# Reshaping an antibody Fv against a Slashvirus phage protein

The target is a phage protein from Slashvirus, or possibly one domain of it: MRMINMKTIIDTIKEETKTFIAVNGHKPDTVALGAIQRQAIKEYLKTCTFTSDKMLESNVICGLKIVEAITPDQVSVYKELW

The starting antibody Fv pairs a heavy-chain and a light-chain variable domain: VH: QVQLVQSGAEVKKPGSSVKVSCKASGGTLDLSAVSWVRQAPGQGLEWMGWILYFFRIINYAQKFQGRVIITADESSNTAYMELNSLKSEDTAVYYCAKDDDDDDDDPDKDRFAGFAIWGQGTMVTVSS VL: DIVLTQTPLSLPVSLGDQASISCRSSQSLTSGKNGSVLHWYLQKPGQSPKLLIYKFSNRASGVPDRFSGSGSGTDFTLKISRVEAEDLGVYFCSQDSSTGTITFGAGTKLELK

The site combines helical target residues, including M6, I10, Y44 and L45, with loop residues such as F50, S58, V60, I61 and C62. Heavy-chain CDR-H2 initially supplies most of the contacts through W50, F54, F55, R56 and I57, helped by L31 in CDR-H1 and R111 and F112 in CDR-H3. Numbering runs sequentially along each chain.

Every structure and binding outcome here comes from a model, and none has been measured. Each mutant is built from the baseline, the best design so far, and compared with it.

## 1. Heavy-chain 55 and 101

What verdict would you give heavy-chain F55→V with D101→L? Favourable: predicted binding goes up.

In CDR-H2, F55 lies against target M6, I41, Y44, L45 and I61. Valine gives up those contacts but keeps the backbone hydrogen bond to target S58. Neighbouring heavy-chain F54 now reaches target Y44, suggesting that the smaller residue makes room for it. Position 101, in CDR-H3, has no lasting contact either way. Neither replacement can take sole credit, and both enter the baseline.

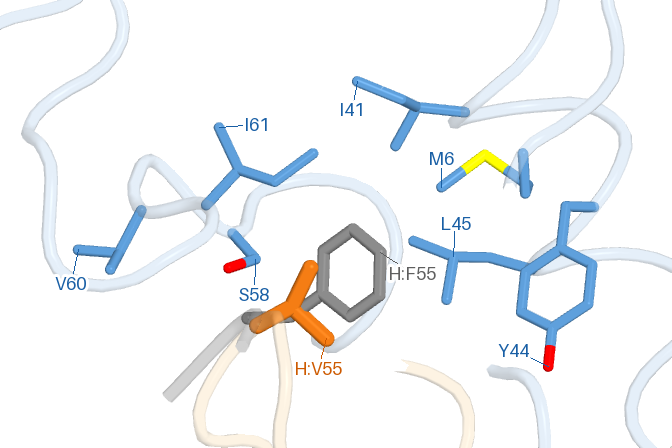
Heavy-chain F55→V beside target M6, Y44, L45 and S58, with the old side chain gray, the new one orange and target residues blue. Each close-up shows one of several predicted models, with close polar atoms joined by dashes; the description keeps to bonds found in a majority of the models.

## 2. Heavy-chain 116, light-chain 33 and 37

Where does heavy-chain A116→E with light-chain K33→R and V37→I belong: stronger binder, weaker binder or no change? A much stronger binder, by prediction.

Only R33, in CDR-L1, reaches the target, and it just grazes F50. Elsewhere, heavy-chain D30 meets target K14, an acid beside a base, while heavy-chain R56 settles against target V60 and D102 gains a backbone hydrogen bond to target Y44. The benefit may be indirect, through loop positioning, since the replaced residues' own contacts explain little. All three are carried forward.

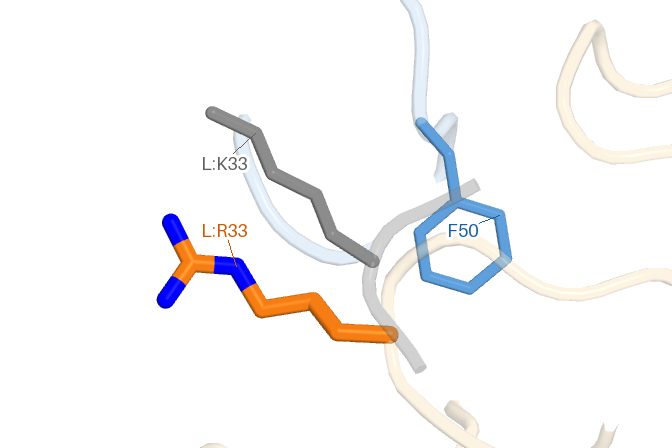
Light-chain K33→R near target F50, with the old binder laid onto the new pose.

## 3. Heavy-chain 109, light-chain 34

Could you say whether heavy-chain K109→Y with light-chain N34→Y is a favourable change? No, predicted binding is far worse.

Neither tyrosine finds a steady partner. Light-chain 34 loses its faint touch on target F50, and heavy-chain D30 leaves target K14, although heavy-chain L101 gains target Y44 and C48. These shifts do not clearly explain so large a drop. The baseline stays.

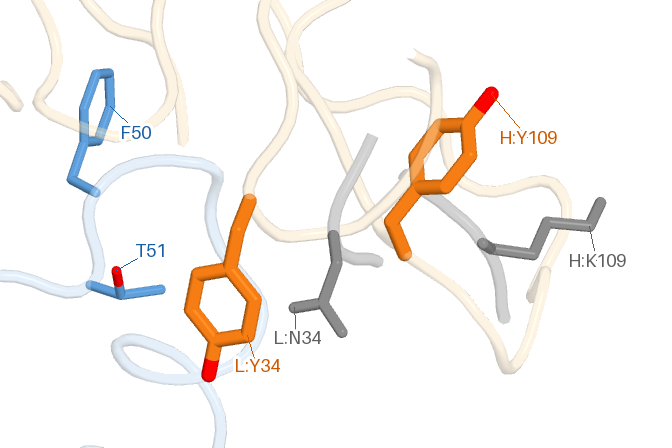
Light-chain N34→Y and heavy-chain K109→Y, shown with target F50 and T51.

## 4. Heavy-chain 30 and 31, light-chain 98

What is your verdict on heavy-chain D30→Y and L31→F with light-chain S98→Y? Unfavourable: modelled binding falls steeply.

In the baseline, D30 forms a salt bridge with target K14, L31 rests against target M6, I10 and Y44, and S98 in CDR-L3 shares a backbone hydrogen bond with target F50. The mutant cannot be placed reliably, so its contacts are unknown. Lost charge and crowding by three rings are both plausible causes. None of the replacements is kept.

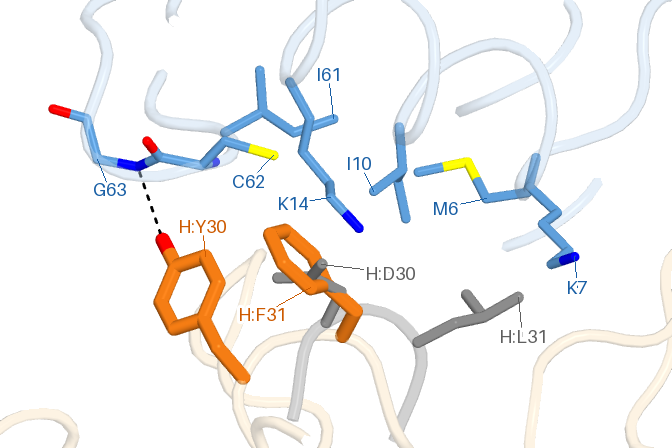
Heavy-chain L31→F and D30→Y, shown with target M6, I10 and K14.

## 5. Heavy-chain 55, light-chain 33

Stronger, weaker or unchanged: how would you sort heavy-chain V55→F with light-chain R33→K? Much weaker, the model predicts.

Both restore starting residues. F55 regains target M6, Y44, L45 and I61, but the binder shifts and heavy-chain F54 loses target M6 and Y44. The two rings appear to compete for one hydrophobic patch. K33 also loses the slight contact with target F50, so the blame may be shared. The baseline holds.

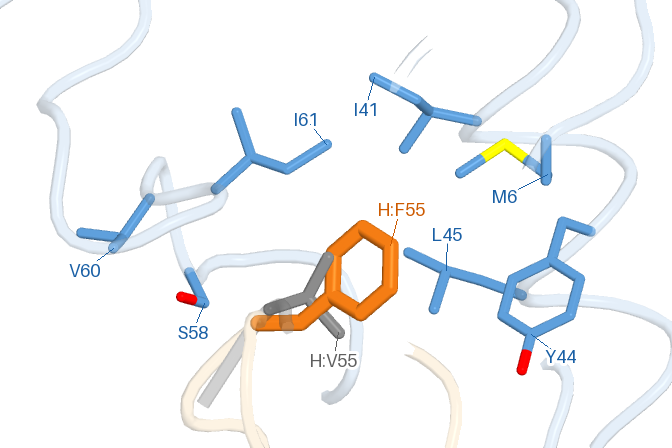
Heavy-chain V55→F among target M6, Y44, L45 and I61.

## 6. Heavy-chain 55, light-chain 33 and 34

Is heavy-chain V55→F with light-chain R33→K and N34→Y favourable? No, it is predicted to bind far less well.

Both light-chain positions trade a glancing touch on target F50 for contact with target T47. F55 fills the hydrophobic patch, and heavy-chain F54 again leaves target M6 and Y44, this time for K14 and C62. The added contacts apparently cannot compensate for that rearrangement, and the mutant is set aside.

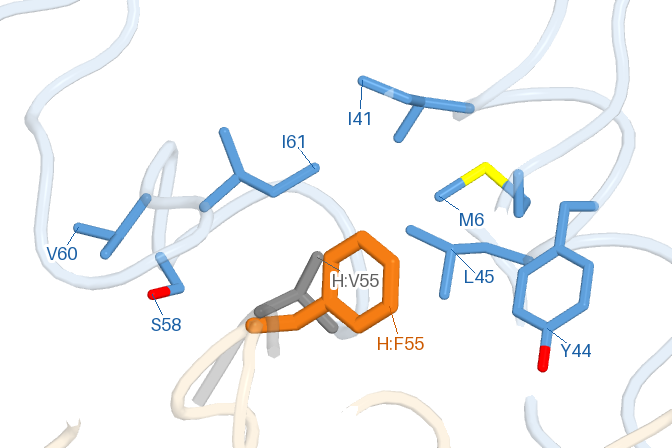
Heavy-chain V55→F with target M6, I41, Y44 and L45.

## 7. Heavy-chain 55 and 101, light-chain 34

How would you judge heavy-chain V55→F and L101→E with light-chain N34→G? Unfavourable: computed binding drops sharply.

The binder sits differently, and F55 once more takes target M6 and Y44 from heavy-chain F54. E101 loses leucine's light touch on target Y44, and G34, with no side chain, loses target F50. A charged group may suit the edge of an aromatic ring poorly, but that effect is not isolated here. The baseline remains.

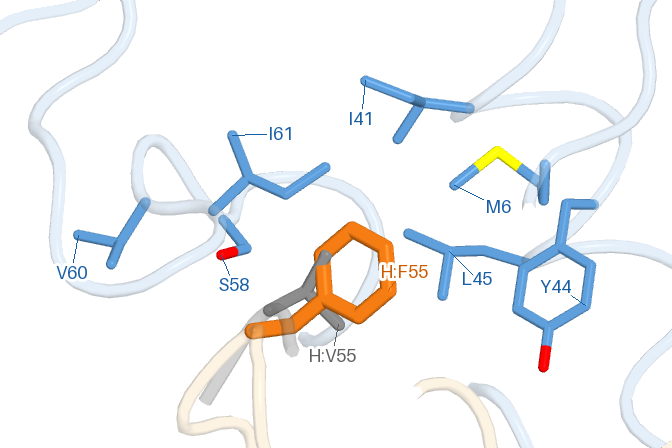
Heavy-chain V55→F near target Y44, L45, S58 and I61.

## 8. Heavy-chain 31, 54 and 110

Into which bin goes heavy-chain L31→V with F54→L and D110→E: stronger, weaker or no change? Far weaker, as modelled.

V31 gains a backbone hydrogen bond to target Y44 but loses leucine's packing against target M6, I10 and Y44. L54 retains target I10, I61 and the backbone bond to C62, yet no longer reaches M6 or Y44. E110 only brushes target T47. Shrinking two hydrophobic side chains probably leaves the patch underfilled. Nothing is carried forward.

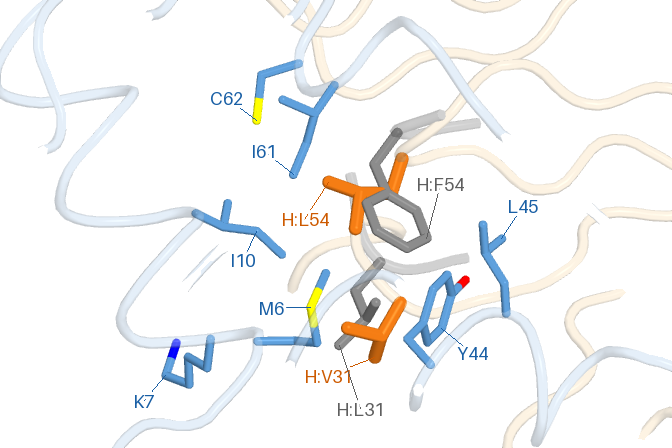
Heavy-chain F54→L and L31→V beside target M6, I10, Y44 and I61.

## 9. Heavy-chain 31, 55 and 102

Would you call heavy-chain L31→S with V55→N and D102→Y favourable? No, the prediction is strongly unfavourable.

No trustworthy pose emerges. In the baseline, L31 covers target M6, I10 and Y44, V55 sits against target S58, and D102 has a backbone hydrogen bond to target Y44. Serine and asparagine bring polar groups to a largely greasy surface, a plausible cost, though the tyrosine could also contribute. The baseline stands.

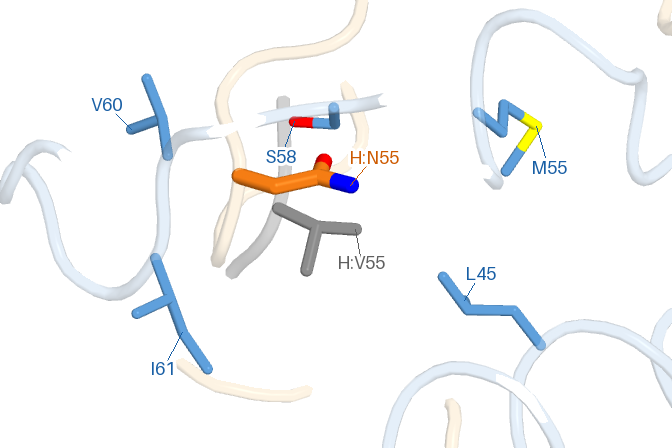
Heavy-chain V55→N, shown with target L45, S58, V60 and I61.

## 10. Heavy-chain 54 and 57

What verdict does heavy-chain F54→S with I57→W earn? Unfavourable: predicted binding goes down.

S54 keeps the backbone bond to target C62 but loses the ring's contacts with target M6, I10, Y44 and I61. W57 retains target L45, exchanges L56 and S58 for T49, T51 and M55, and hydrogen-bonds to the M55 backbone. Tryptophan's wider reach seems not to repay the loss of the phenylalanine, though neither is tested alone. Both are dropped.

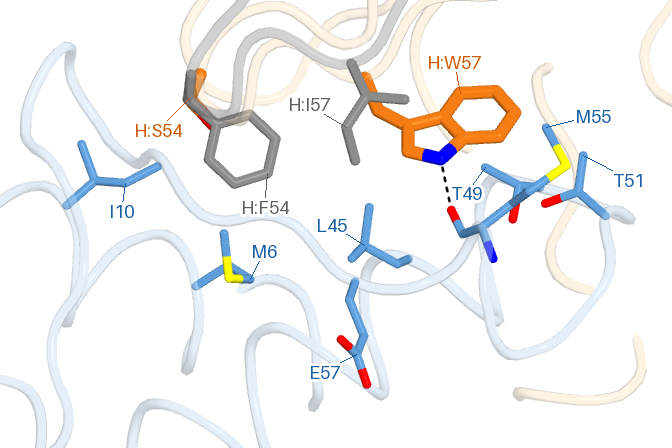
Heavy-chain F54→S and I57→W with target M6, I10, L45 and M55.

## 11. Heavy-chain 55, light-chain 34

Does heavy-chain V55→F with light-chain N34→G give a stronger binder, a weaker one or no change? A far weaker one is predicted.

F55 spreads across target M6, I41, Y44, L45 and I61, here without the backbone bond to S58. G34 loses its slight contact with target F50. Heavy-chain F54 again gives up target M6 and Y44, consistent with competition between the rings. The baseline is retained.

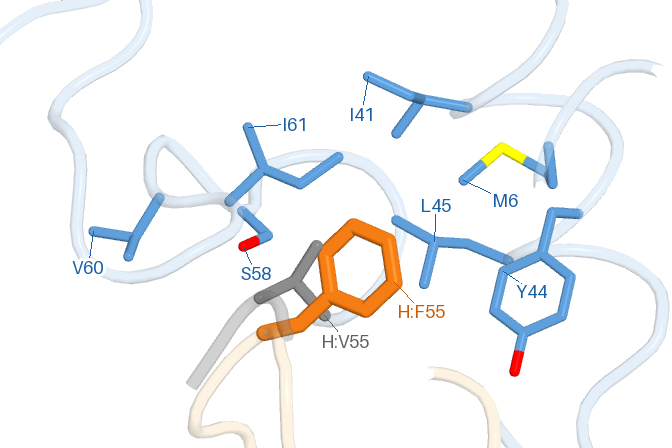
Heavy-chain V55→F alongside target M6, I41, Y44 and S58.

## 12. Heavy-chain 101, light-chain 99

Could heavy-chain L101→Y with light-chain T99→V be a favourable change? No, modelled binding is much poorer.

Leucine only skims target Y44, whereas tyrosine lies against target Y44, T47 and C48. Heavy-chain R111 and D102 both lose their contacts with that same Y44, so the new ring may be displacing useful neighbours. Light-chain 99 grazes target T49 before and after. Neither replacement is adopted.

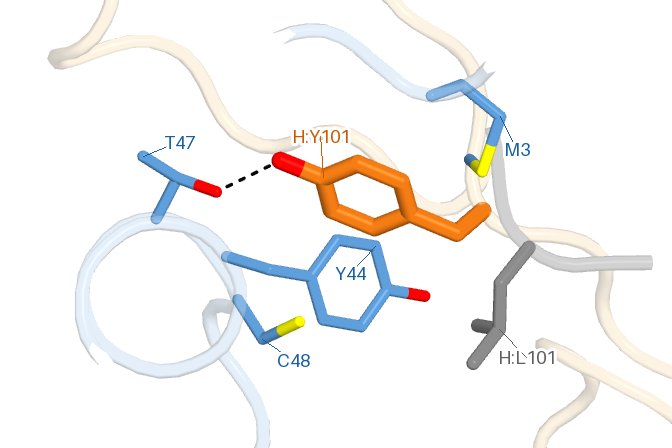
Heavy-chain L101→Y beside target Y44, T47 and C48.

## 13. Heavy-chain 101, 105 and 111

Your verdict on heavy-chain L101→V with D105→P and R111→Y? Unfavourable: computed binding falls a long way.

R111 lies along target Y44, T47 and C48 and hydrogen-bonds to T47, while tyrosine merely brushes target T47 and T49. V101 and P105 both meet target Y44, with position 105 leaving its faint contacts with target R2 and M3. The whole binder moves. Losing arginine's long, flexible reach may matter, as may stiffening CDR-H3 with proline. The baseline is unchanged.

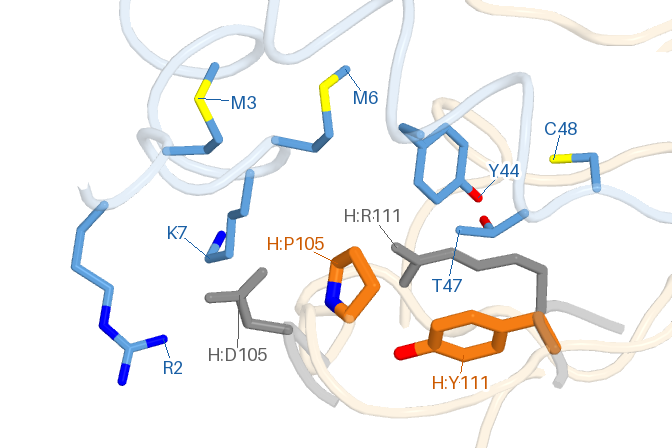
Heavy-chain R111→Y and D105→P with target R2, M3, Y44 and T47.

## 14. Light-chain 31, 33 and 34

How would you sort light-chain S31→D with R33→K and N34→Y: stronger, weaker or no change? Essentially no change is predicted.

Position 31 stays clear of the target, K33 loses its faint contact with target F50, and Y34 grazes target S52 instead of F50. CDR-L1 appears peripheral and tolerant of this combination, which points suspicion in mutants 5 and 6 toward heavy-chain F55. Heavy-chain D30 also leaves target K14 here, so that loss alone need not be costly. The baseline stays.

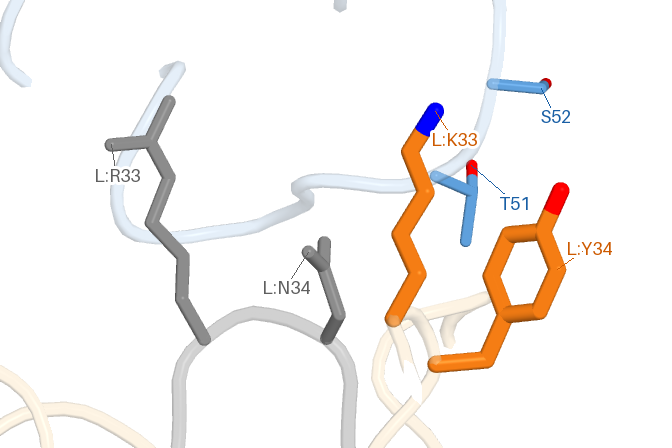
Light-chain N34→Y and R33→K near target T51 and S52, with the old binder laid onto the new pose.

## 15. Heavy-chain 55 and 100, light-chain 34

Is heavy-chain V55→F and D100→E with light-chain N34→G a change for the better? No, expected binding is far weaker.

Position 100 stays off the target, and position 34 swaps a marginal contact with target F50 for one with T51. F55 keeps the bond to target S58 and occupies the hydrophobic patch, while heavy-chain F54 loses target M6 and Y44. This recurring exchange is the likeliest cause, although F55 always arrives with other replacements. The mutant is discarded.

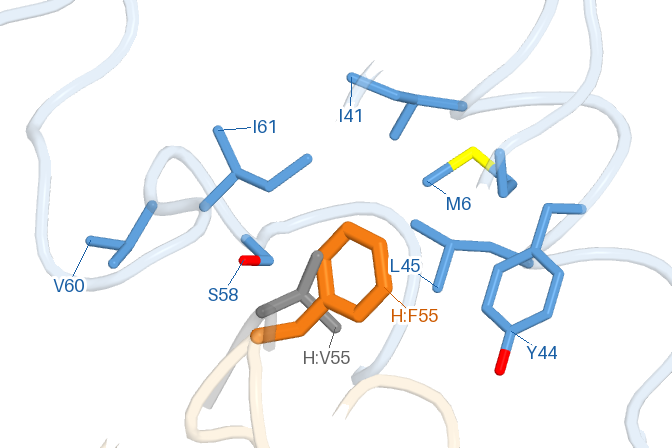
Heavy-chain V55→F amid target M6, Y44, S58 and I61.

## 16. Heavy-chain 30 and 56

What would you conclude about heavy-chain D30→L with R56→V? Unfavourable: predicted binding declines steeply.

The model finds no dependable placement. Leucine cannot reproduce D30's salt bridge with target K14, and valine may be too short to reach target V60 as R56 does. Both replacements also remove charge from the antibody's surface. Their separate effects are unknown, and the baseline holds.

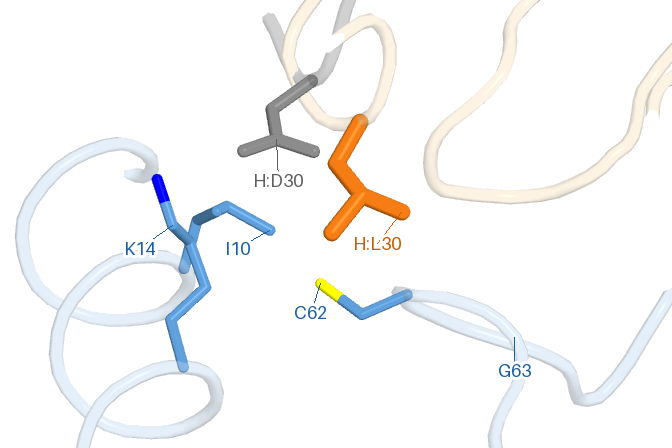
Heavy-chain D30→L, shown with target I10, K14, C62 and G63.

## 17. Heavy-chain 28 and 101, light-chain 33

Stronger, weaker or the same: where do you put heavy-chain T28→S and L101→D with light-chain R33→K? Much weaker, according to the prediction.

Position 28 still brushes target K14, and K33 grazes target T49 instead of F50. D101 loses the touch on target Y44, neighbouring D102 loses its backbone bond there, and heavy-chain D30 and R56 leave target K14 and V60. Another acid in this aspartate-rich loop may unsettle it, though the contacts leave the cause uncertain. The baseline is kept.

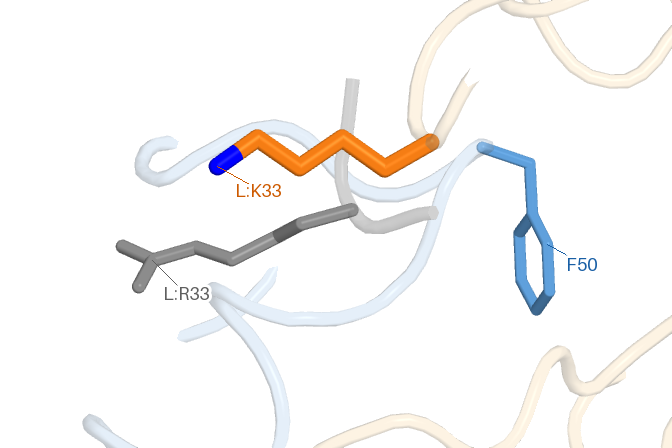
Light-chain R33→K near target F50.

## What the target wants

The best design overall is mutant 2, predicted to bind far better than the start, with a confidently modelled interface. It carries heavy-chain F55→V, D101→L and A116→E, and light-chain K33→R and V37→I.

Its sequence is: VH: QVQLVQSGAEVKKPGSSVKVSCKASGGTLDLSAVSWVRQAPGQGLEWMGWILYFVRIINYAQKFQGRVIITADESSNTAYMELNSLKSEDTAVYYCAKDDLDDDDDPDKDRFAGFEIWGQGTMVTVSS VL: DIVLTQTPLSLPVSLGDQASISCRSSQSLTSGRNGSILHWYLQKPGQSPKLLIYKFSNRASGVPDRFSGSGSGTDFTLKISRVEAEDLGVYFCSQDSSTGTITFGAGTKLELK

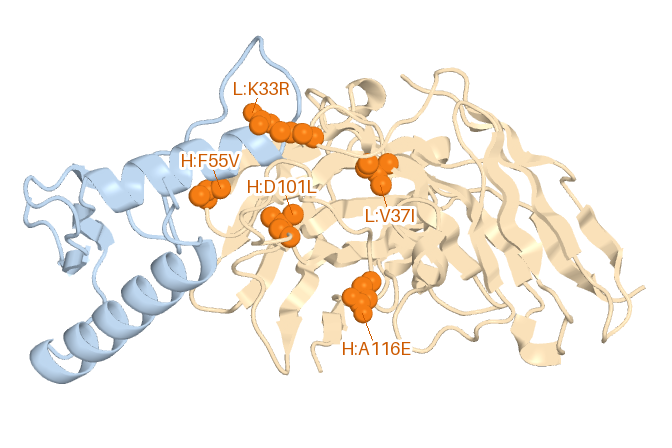
The final complex, with the target pale blue, the binder pale orange and side chains that differ from the start as orange spheres.

The predictions favour covering the target's hydrophobic M6, I10 and Y44 patch with heavy-chain L31 and aromatic F54, leaving the neighbouring position 55 to a small valine. Backbone hydrogen bonds from heavy-chain 54 and 55 to target C62 and S58 hold CDR-H2 in place, with hydrophobic I57 against target L45.

Around that core, they favour acidic heavy-chain D30 near target K14, long R56 against target V60, and R111 along target Y44, T47 and C48. Heavy-chain D102 hydrogen-bonds to target Y44, D103 to the backbone of target M6 and K7, and light-chain S98 to the backbone of target F50. Leucine is the best-supported choice at heavy-chain 101, despite its slight contact.

The predictions argue against a second phenylalanine at heavy-chain 55, smaller or polar residues at 31 and 54, and acids or a bulky ring at 101. Because replacements always came in groups, these preferences are inferences. Throughout, a side chain that gains contacts can still leave the design worse off in the model, particularly when its neighbours lose theirs.